# Fitting a nanobody to a DUF1840 protein

How does a binder hold a surface where exposed tryptophan and proline rings lie among charged side chains? It must cover the nonpolar patch while finding partners for the polar groups it takes out of water. Here that surface belongs to a DUF1840 domain-containing protein from Pseudomonadota, and the binder is a nanobody.

Target sequence: MLVKFISSETGELMMFAEVAHQLLAAVGKQGTVRGTFTVEEMLPAAKALKAAVERGEAPPSRDEEEESEKEKPVALGQRAWPFIDMLERTAQGGSRANIIWQATREF

Starting nanobody: QLQLVESGGGLVQAGGSLRLSCTASGSLGNSGWFRQGPGKEREFVAVITAVGGSTYYVDSVKGRFTISRDNAKNTLYLQMNSLKSEDTAVYYCAAWIYVNGIYVTYWGKGTRVTVSS

Predicted structure:
């Protein structure tokens, strides 16, 4: 299943639901069918993701506890950087900028 | 379609240096280096941003590796100093750009780096 992130300022970013879940969990969000980042959330989220990627951490998630054989050393850095760029560029768009995500089901 | 070609890999003794290059067929946006060691997932090494040229590194390479970019040549570099056996991996160049309103990641084929003890 693919999750689509849409920035009001840049465009679309698509990723598999497992990766999207990991990115959202790292910034304290859940894999809801739709969700949003407000402008105020974007730079703090970008900062948290950069720190996690630089430390080489596995993302915090329920997957570690429930699906340990699917849990692998994470390729978070492979997908995190495009998402970090979206957050930072969108944060520059002023008070009406946003990011939303869309999925076909909770993830 | 952006094409990325890495070069500069090879065999080097621990403590040595190598410089990797990644030549792109067009403009690089945000771009970086990733590596995959034997039996491991591909991991982040370094990124340089398109705007501002800010650089970010995984902690294990800070102070030893330097990422840089020559926009006139569409080329990304990774200077690797004080190499360790744990730096042995296939190194991949990556770039992220918008194509028709969609953010797309492009990868090179990789260049192998082997650090002998």

All structures and outcomes here are computed, and none has been confirmed by experiment. Residues are numbered sequentially along each chain, without an antibody numbering scheme. Each variant makes substitutions in the template, the best nanobody so far, which changes only where stated.

## 1. N30R+A50L+Y56S

Problem: Binder Asn30 hydrogen-bonds to target Asp85, and Ala50 has no steady partner. Tyr56 hydrogen-bonds to target Lys50 and rests against it, Glu54 and Trp81. Is predicted complex formation favoured or disfavoured?

Solution: Disfavoured. The variant cannot be placed reliably. Lost hydrogen bonds may contribute, but the substitutions cannot be judged separately.

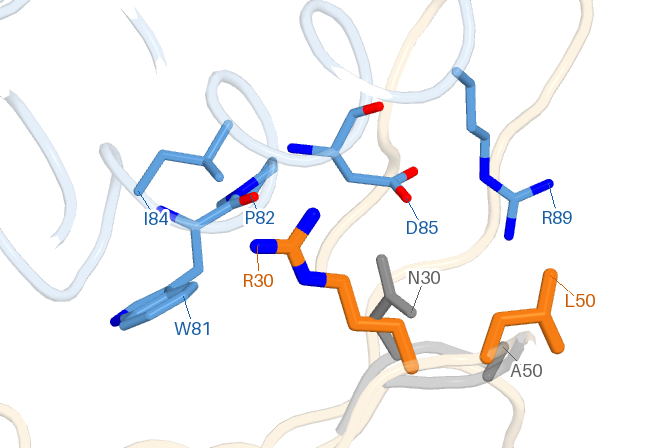
N30R and A50L overlaid on the template's pose near target Trp81 and Asp85, with old side chains gray, new ones orange and target residues blue. Here and below, any dashes link polar atoms that lie close in one sampled model; only those that persist from model to model count as bonds in the text.

## 2. W96F

Problem: Binder Trp96 lies against target Trp81 and Pro82. How is modelled binding affected by W96F?

Solution: It isn't, really, so the template keeps tryptophan. Phe96 meets the same partners, suggesting that one ring covers this patch adequately.

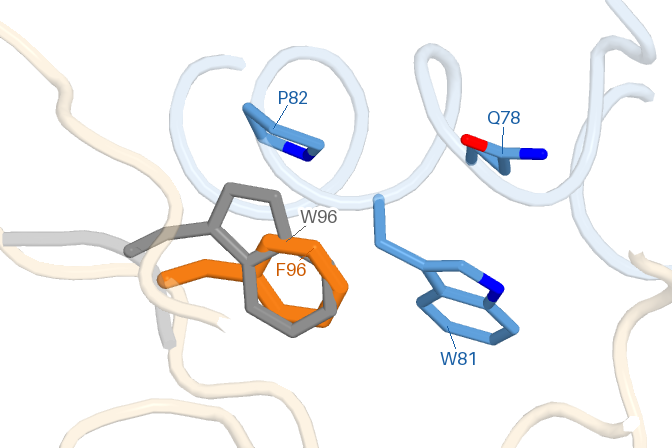
W96F beside target Gln78, Trp81 and Pro82.

## 3. W96H+Y98I+I102R

Problem: Binder Trp96 covers target Trp81 and Pro82, Tyr98 contacts target Thr10 and Gly11, and Ile102 grazes target Glu12. Categorise the prediction: affinity-enhancing, affinity-reducing or affinity-neutral?

Solution: Affinity-reducing, as computed. No dependable pose emerges. Histidine may be too polar for the two target rings, though its effect is not isolated.

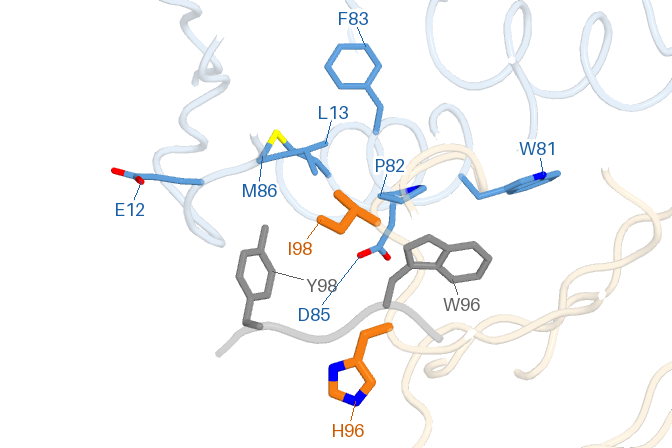
Y98I and W96H overlaid near target Glu12, Trp81 and Pro82.

## 4. Y56V+Y98S+Y103K

Problem: Binder Tyr56, Tyr98 and Tyr103 hydrogen-bond to target Lys50, Thr10 and Asp85, respectively. Is replacing all three expected to favour complex formation?

Solution: No, it is disfavoured, and the binder's placement becomes uncertain. Removing three rings probably costs packing as well as hydrogen bonds.

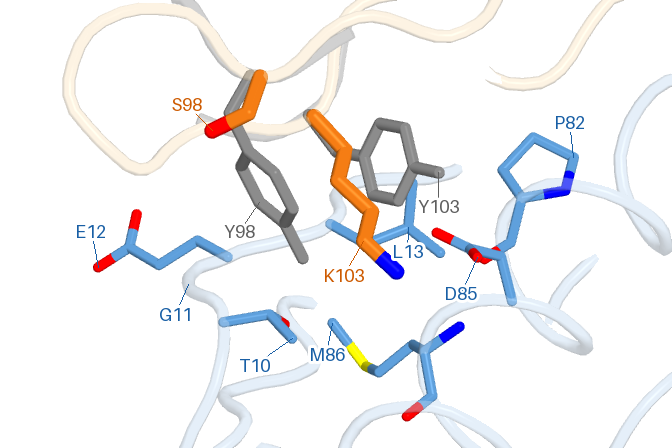
Y103K and Y98S overlaid near target Thr10, Leu13 and Asp85.

## 5. T49M

Problem: Binder Thr49 makes no lasting contact with the target. How does T49M affect predicted binding?

Solution: Positively, and this variant becomes the template. Met49 packs against target Asp85. Its longer, flexible side chain seems to span a gap that threonine cannot.

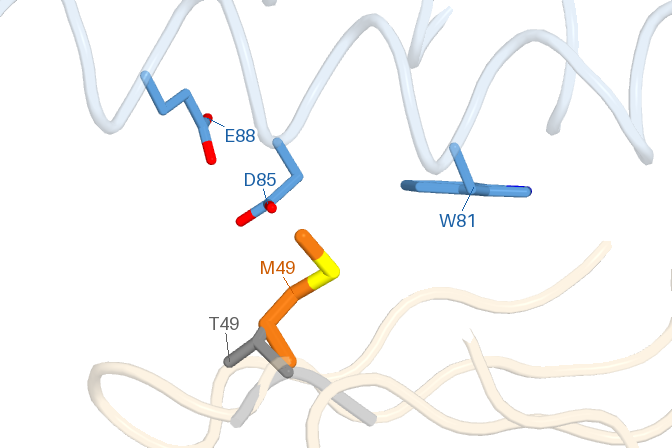
T49M beside target Trp81, Asp85 and Glu88.

## 6. M49N

Problem: Binder Met49 now touches target Asp85. Does M49N enhance, reduce or preserve computed affinity?

Solution: It reduces it greatly, leaving no trustworthy pose. Like threonine, asparagine is shorter and more polar than methionine, so nonpolar reach appears useful here.

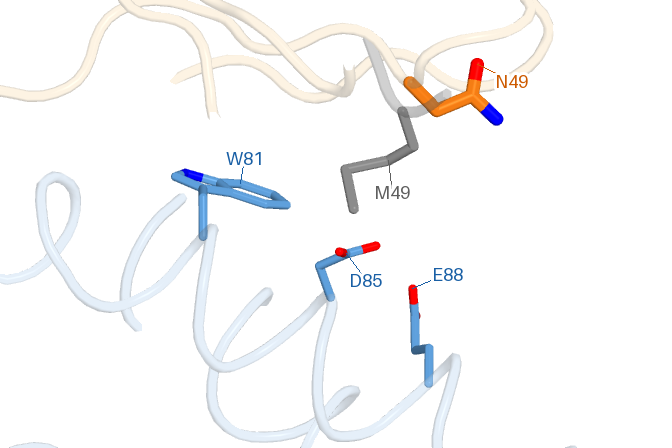
M49N beside target Trp81, Asp85 and Glu88.

## 7. V47M+I102R+Y103R

Problem: Binder Val47 touches target Trp81, Ile102 brushes target Glu12, and Tyr103 sits against target Leu13, Pro82 and Asp85. Is modelled complex formation favoured or disfavoured?

Solution: Strongly disfavoured. With no reliable structure, losing the Tyr103 ring is only a plausible cause, as is crowding at position 47.

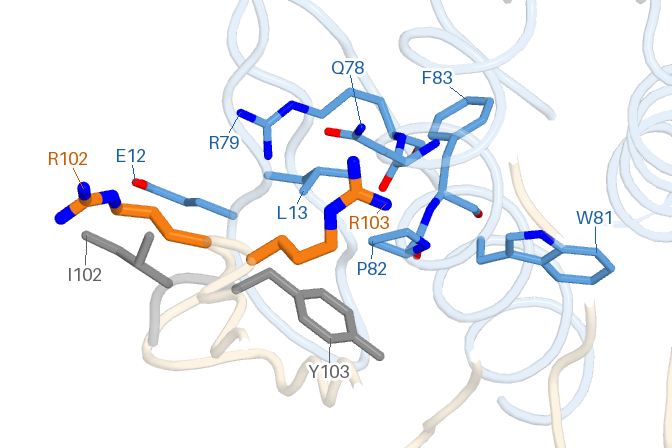
Y103R and I102R overlaid near target Glu12, Leu13 and Pro82.

## 8. Y98S

Problem: Binder Tyr98 hydrogen-bonds to target Thr10 and lies over it and Gly11. How is predicted binding affected by Y98S?

Solution: Negatively. Ser98 scarcely reaches Thr10, probably being too short to replace the ring. Elsewhere, binder Tyr103 gains contact with Thr10, while Met49 loses its contact with target Asp85.

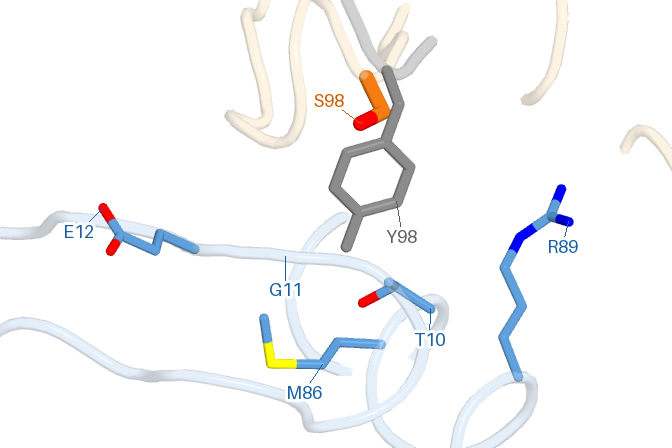
Y98S beside target Thr10 and Gly11.

## 9. N30R

Problem: Binder Asn30 hydrogen-bonds to target Asp85. Is N30R alone predicted to be affinity-enhancing, affinity-reducing or affinity-neutral?

Solution: Sharply affinity-reducing in the prediction, with no settled pose. Arginine could in principle pair with aspartate, but its bulk probably does not fit where the small amide does.

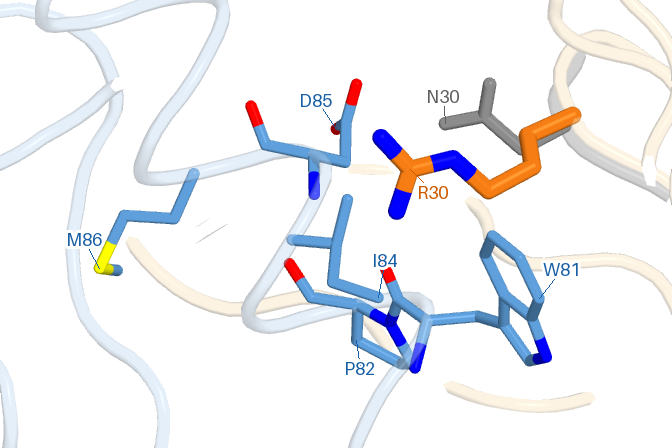
N30R overlaid near target Trp81 and Asp85.

## 10. W96F+Y98V+I102R

Problem: Binder Trp96 covers target Trp81 and Pro82, Tyr98 hydrogen-bonds to target Thr10, and Ile102 only skims target Glu12. Is computed complex formation favoured or disfavoured?

Solution: Strongly favoured, and all three substitutions join Met49 in the template. Phe96 keeps both partners, Val98 lightly touches target Thr10 and Arg89, and Arg102 forms a salt bridge with Glu12. Binder Tyr103 gains packing against Thr10, plus hydrogen bonds to it and to the backbone of target Met86.

The charge pair may help, and smaller neighbours may let Tyr103 settle in. Credit belongs to the combination, however: W96F alone is neutral in variant 2, and I102R also occurs in the poorer variants 3 and 7.

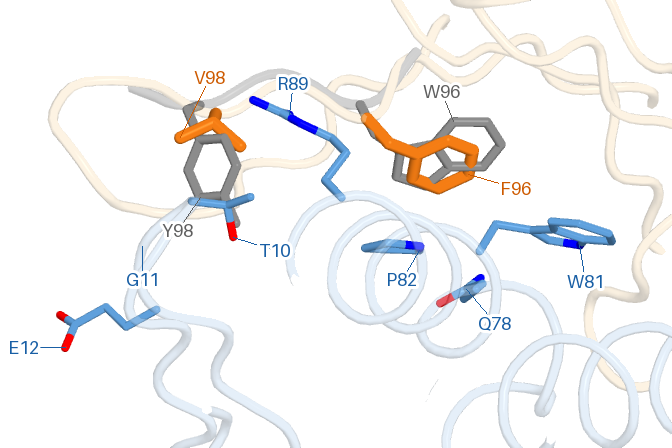
Y98V and W96F beside target Thr10, Trp81, Pro82 and Arg89.

## 11. N30R+V98Y+G101S

Problem: Binder Asn30 hydrogen-bonds to target Asp85, Val98 grazes target Thr10 and Arg89, and Gly101 pairs backbone to backbone with target Glu12. How is modelled binding affected?

Solution: Very negatively, and no convincing arrangement appears. N30R, harmful alone in the previous template, could be explanation enough, so little follows about the other two.

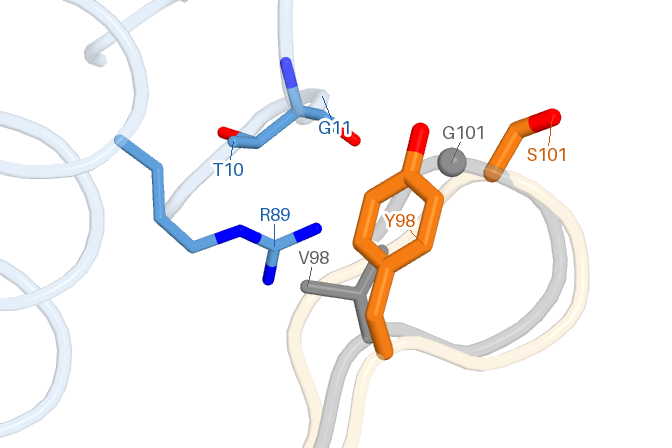
V98Y and G101S overlaid near target Thr10, Gly11 and Arg89.

## 12. F96M

Problem: Binder Phe96 rests on target Trp81 and Pro82. Does F96M raise, lower or preserve predicted affinity?

Solution: It lowers it greatly. Yet Met96 keeps both partners and adds target Gln78, while binder Glu41 gains a salt bridge with target Lys72. These contacts do not explain the drop; perhaps a rigid aromatic face, shared by phenylalanine and tryptophan, matters.

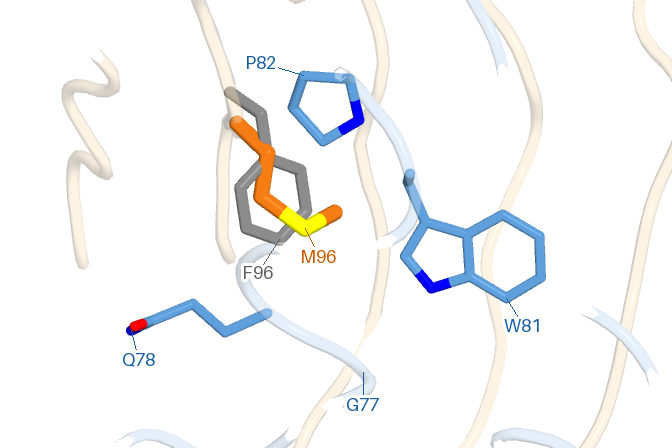
F96M near target Gln78, Trp81 and Pro82, with the template laid onto the variant's pose.

## 13. Y103R

Problem: Binder Tyr103 nestles among target Thr10, Leu13, Pro82, Asp85 and Met86, hydrogen-bonding to Thr10, Asp85 and the backbones of Glu12 and Met86. Is Y103R expected to favour or disfavour complex formation?

Solution: It strongly disfavours it, and the pose is unresolved. Arginine can donate hydrogen bonds, but its charge probably suits this partly nonpolar niche poorly.

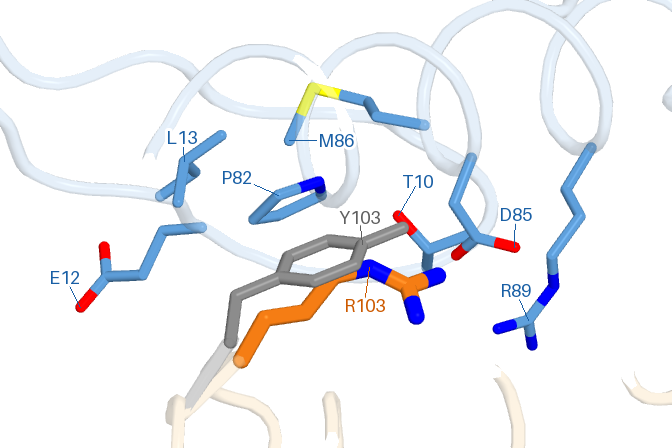
Y103R overlaid near target Leu13, Asp85 and Met86.

## 14. Y103T

Problem: The same binder tyrosine bridges the target's strand at Leu13 and helix at Asp85. How does Y103T, which retains a hydroxyl, affect computed binding?

Solution: Very negatively, without a credible pose. Threonine presumably neither fills the ring's space nor carries its hydroxyl far enough.

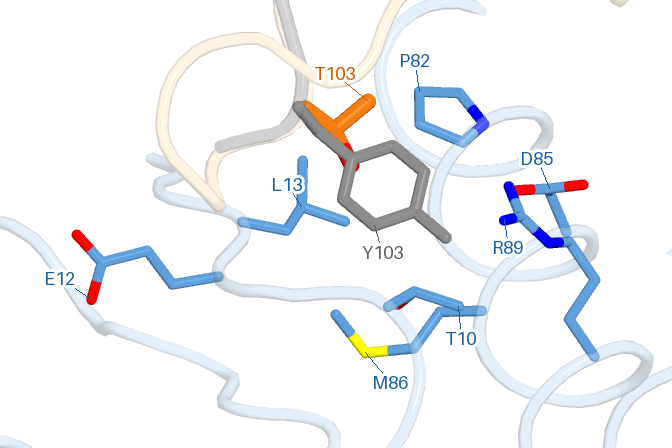
Y103T overlaid near target Thr10, Leu13 and Asp85.

## 15. N30K+Y56S+R102K

Problem: Binder Asn30 and Tyr56 hydrogen-bond to target Asp85 and Lys50, respectively, and Arg102 pairs with target Glu12. Is predicted affinity enhanced, reduced or unchanged?

Solution: Greatly reduced, with no clear placement. Lys102 keeps the positive charge, so suspicion falls more on the long Lys30 and the missing Tyr56 ring, although neither is tested alone.

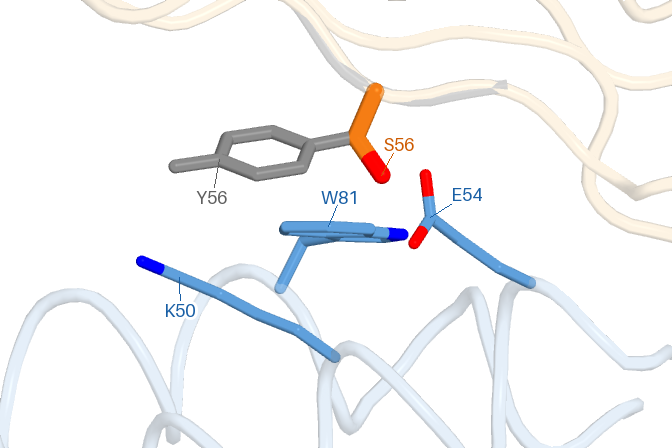
Y56S overlaid near target Lys50, Glu54 and Trp81.

## 16. N30D+F96N+Y103W

Problem: Binder Asn30 and Tyr103 both hydrogen-bond to target Asp85, while Phe96 covers target Trp81 and Pro82. Is modelled complex formation favoured or disfavoured?

Solution: Strongly disfavoured, and the geometry is uncertain. Asp30 might repel Asp85, Asn96 gives up an aromatic face, and Trp103 may be too large. Any could contribute.

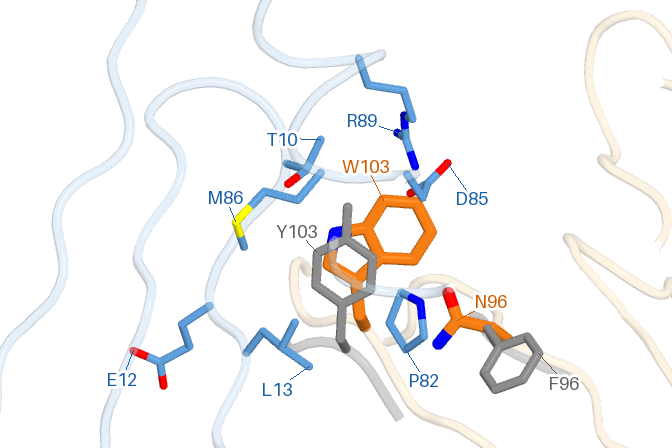
Y103W and F96N overlaid near target Leu13, Pro82 and Asp85.

## 17. N30K+F96I+G101N

Problem: Binder Asn30 meets target Asp85, Phe96 lies on target Trp81 and Pro82, and Gly101 hydrogen-bonds to the backbone of target Glu12. How is expected binding affected?

Solution: Very negatively, and no firm pose results. Glycine permits tight turns, so replacing it may strain the loop, but the other substitutions could equally be responsible.

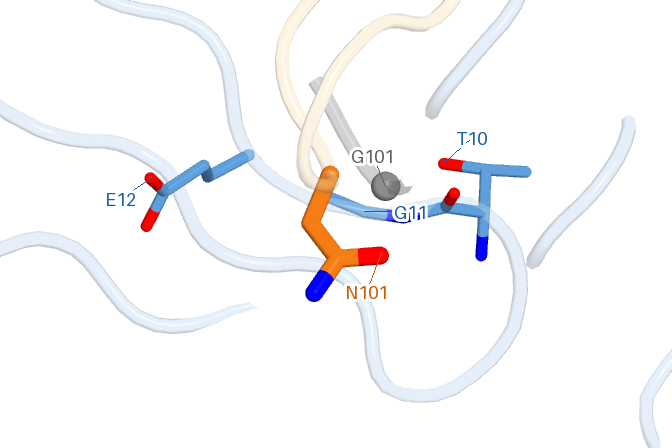
G101N overlaid near target Thr10, Gly11 and Glu12.

## 18. N30R+R102Y+Y103I

Problem: Binder Asn30 and Tyr103 hydrogen-bond to target Asp85, and Arg102 forms a salt bridge with target Glu12. Categorise the prediction: affinity-enhancing, affinity-reducing or affinity-neutral?

Solution: Strongly affinity-reducing, as modelled. New contacts cannot be assigned. The variant removes the charge opposite Glu12 and alters two sensitive positions, so several losses probably combine.

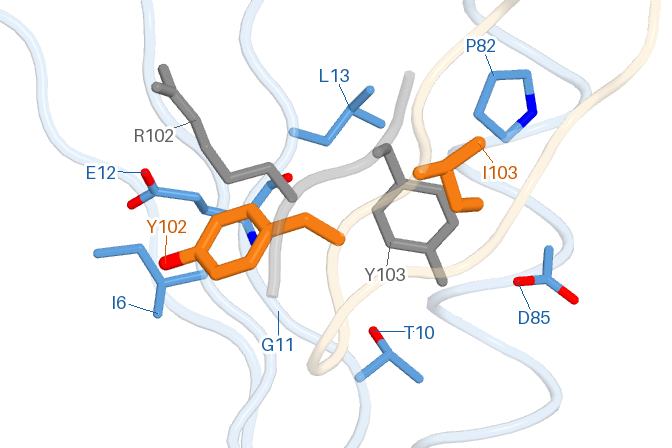
Y103I and R102Y overlaid near target Glu12, Leu13 and Asp85.

## What this target wants from a binder

The best design is variant 10, which carries T49M+W96F+Y98V+I102R and is predicted to bind far better than the start.

Final sequence: QLQLVESGGGLVQAGGSLRLSCTASGSLGNSGWFRQGPGKEREFVAVIMAVGGSTYYVDSVKGRFTISRDNAKNTLYLQMNSLKSEDTAVYYCAAFIVVNGRYVTYWGKGTRVTVSS

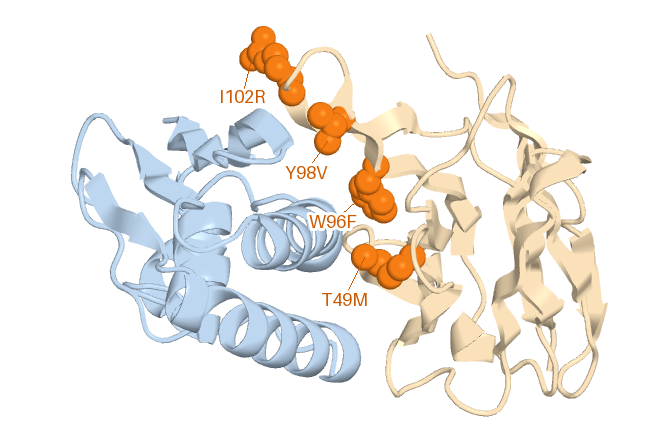
The whole final complex, with the target pale blue, the binder pale orange and side chains that differ from the start as orange spheres.

The predictions favour nonpolar cover for target Trp81, supplied by binder Phe44, Val47, Tyr56, Phe96 and Met49, which in this design touches Trp81 instead of Asp85. Position 96 does best with a nonpolar aromatic ring, and position 49 with a long nonpolar side chain.

Along the target's strand, they favour backbone pairing of binder Gly101 and Tyr103 with Glu12, and Arg102 opposite its charge, in combination with Phe96 and Val98. Tyr103 links strand and helix through its ring and hydrogen bonds, while the small, neutral Asn30 suits target Asp85. At the other edge, binder Tyr56 hydrogen-bonds to target Lys50, and binder Lys62, never varied, pairs with target Glu54.

The predictions argue against arginine at binder position 30, asparagine at 49, methionine at 96, serine at 98, and arginine or threonine at 103. An opposite charge nearby appears to help only when the side chain also fits.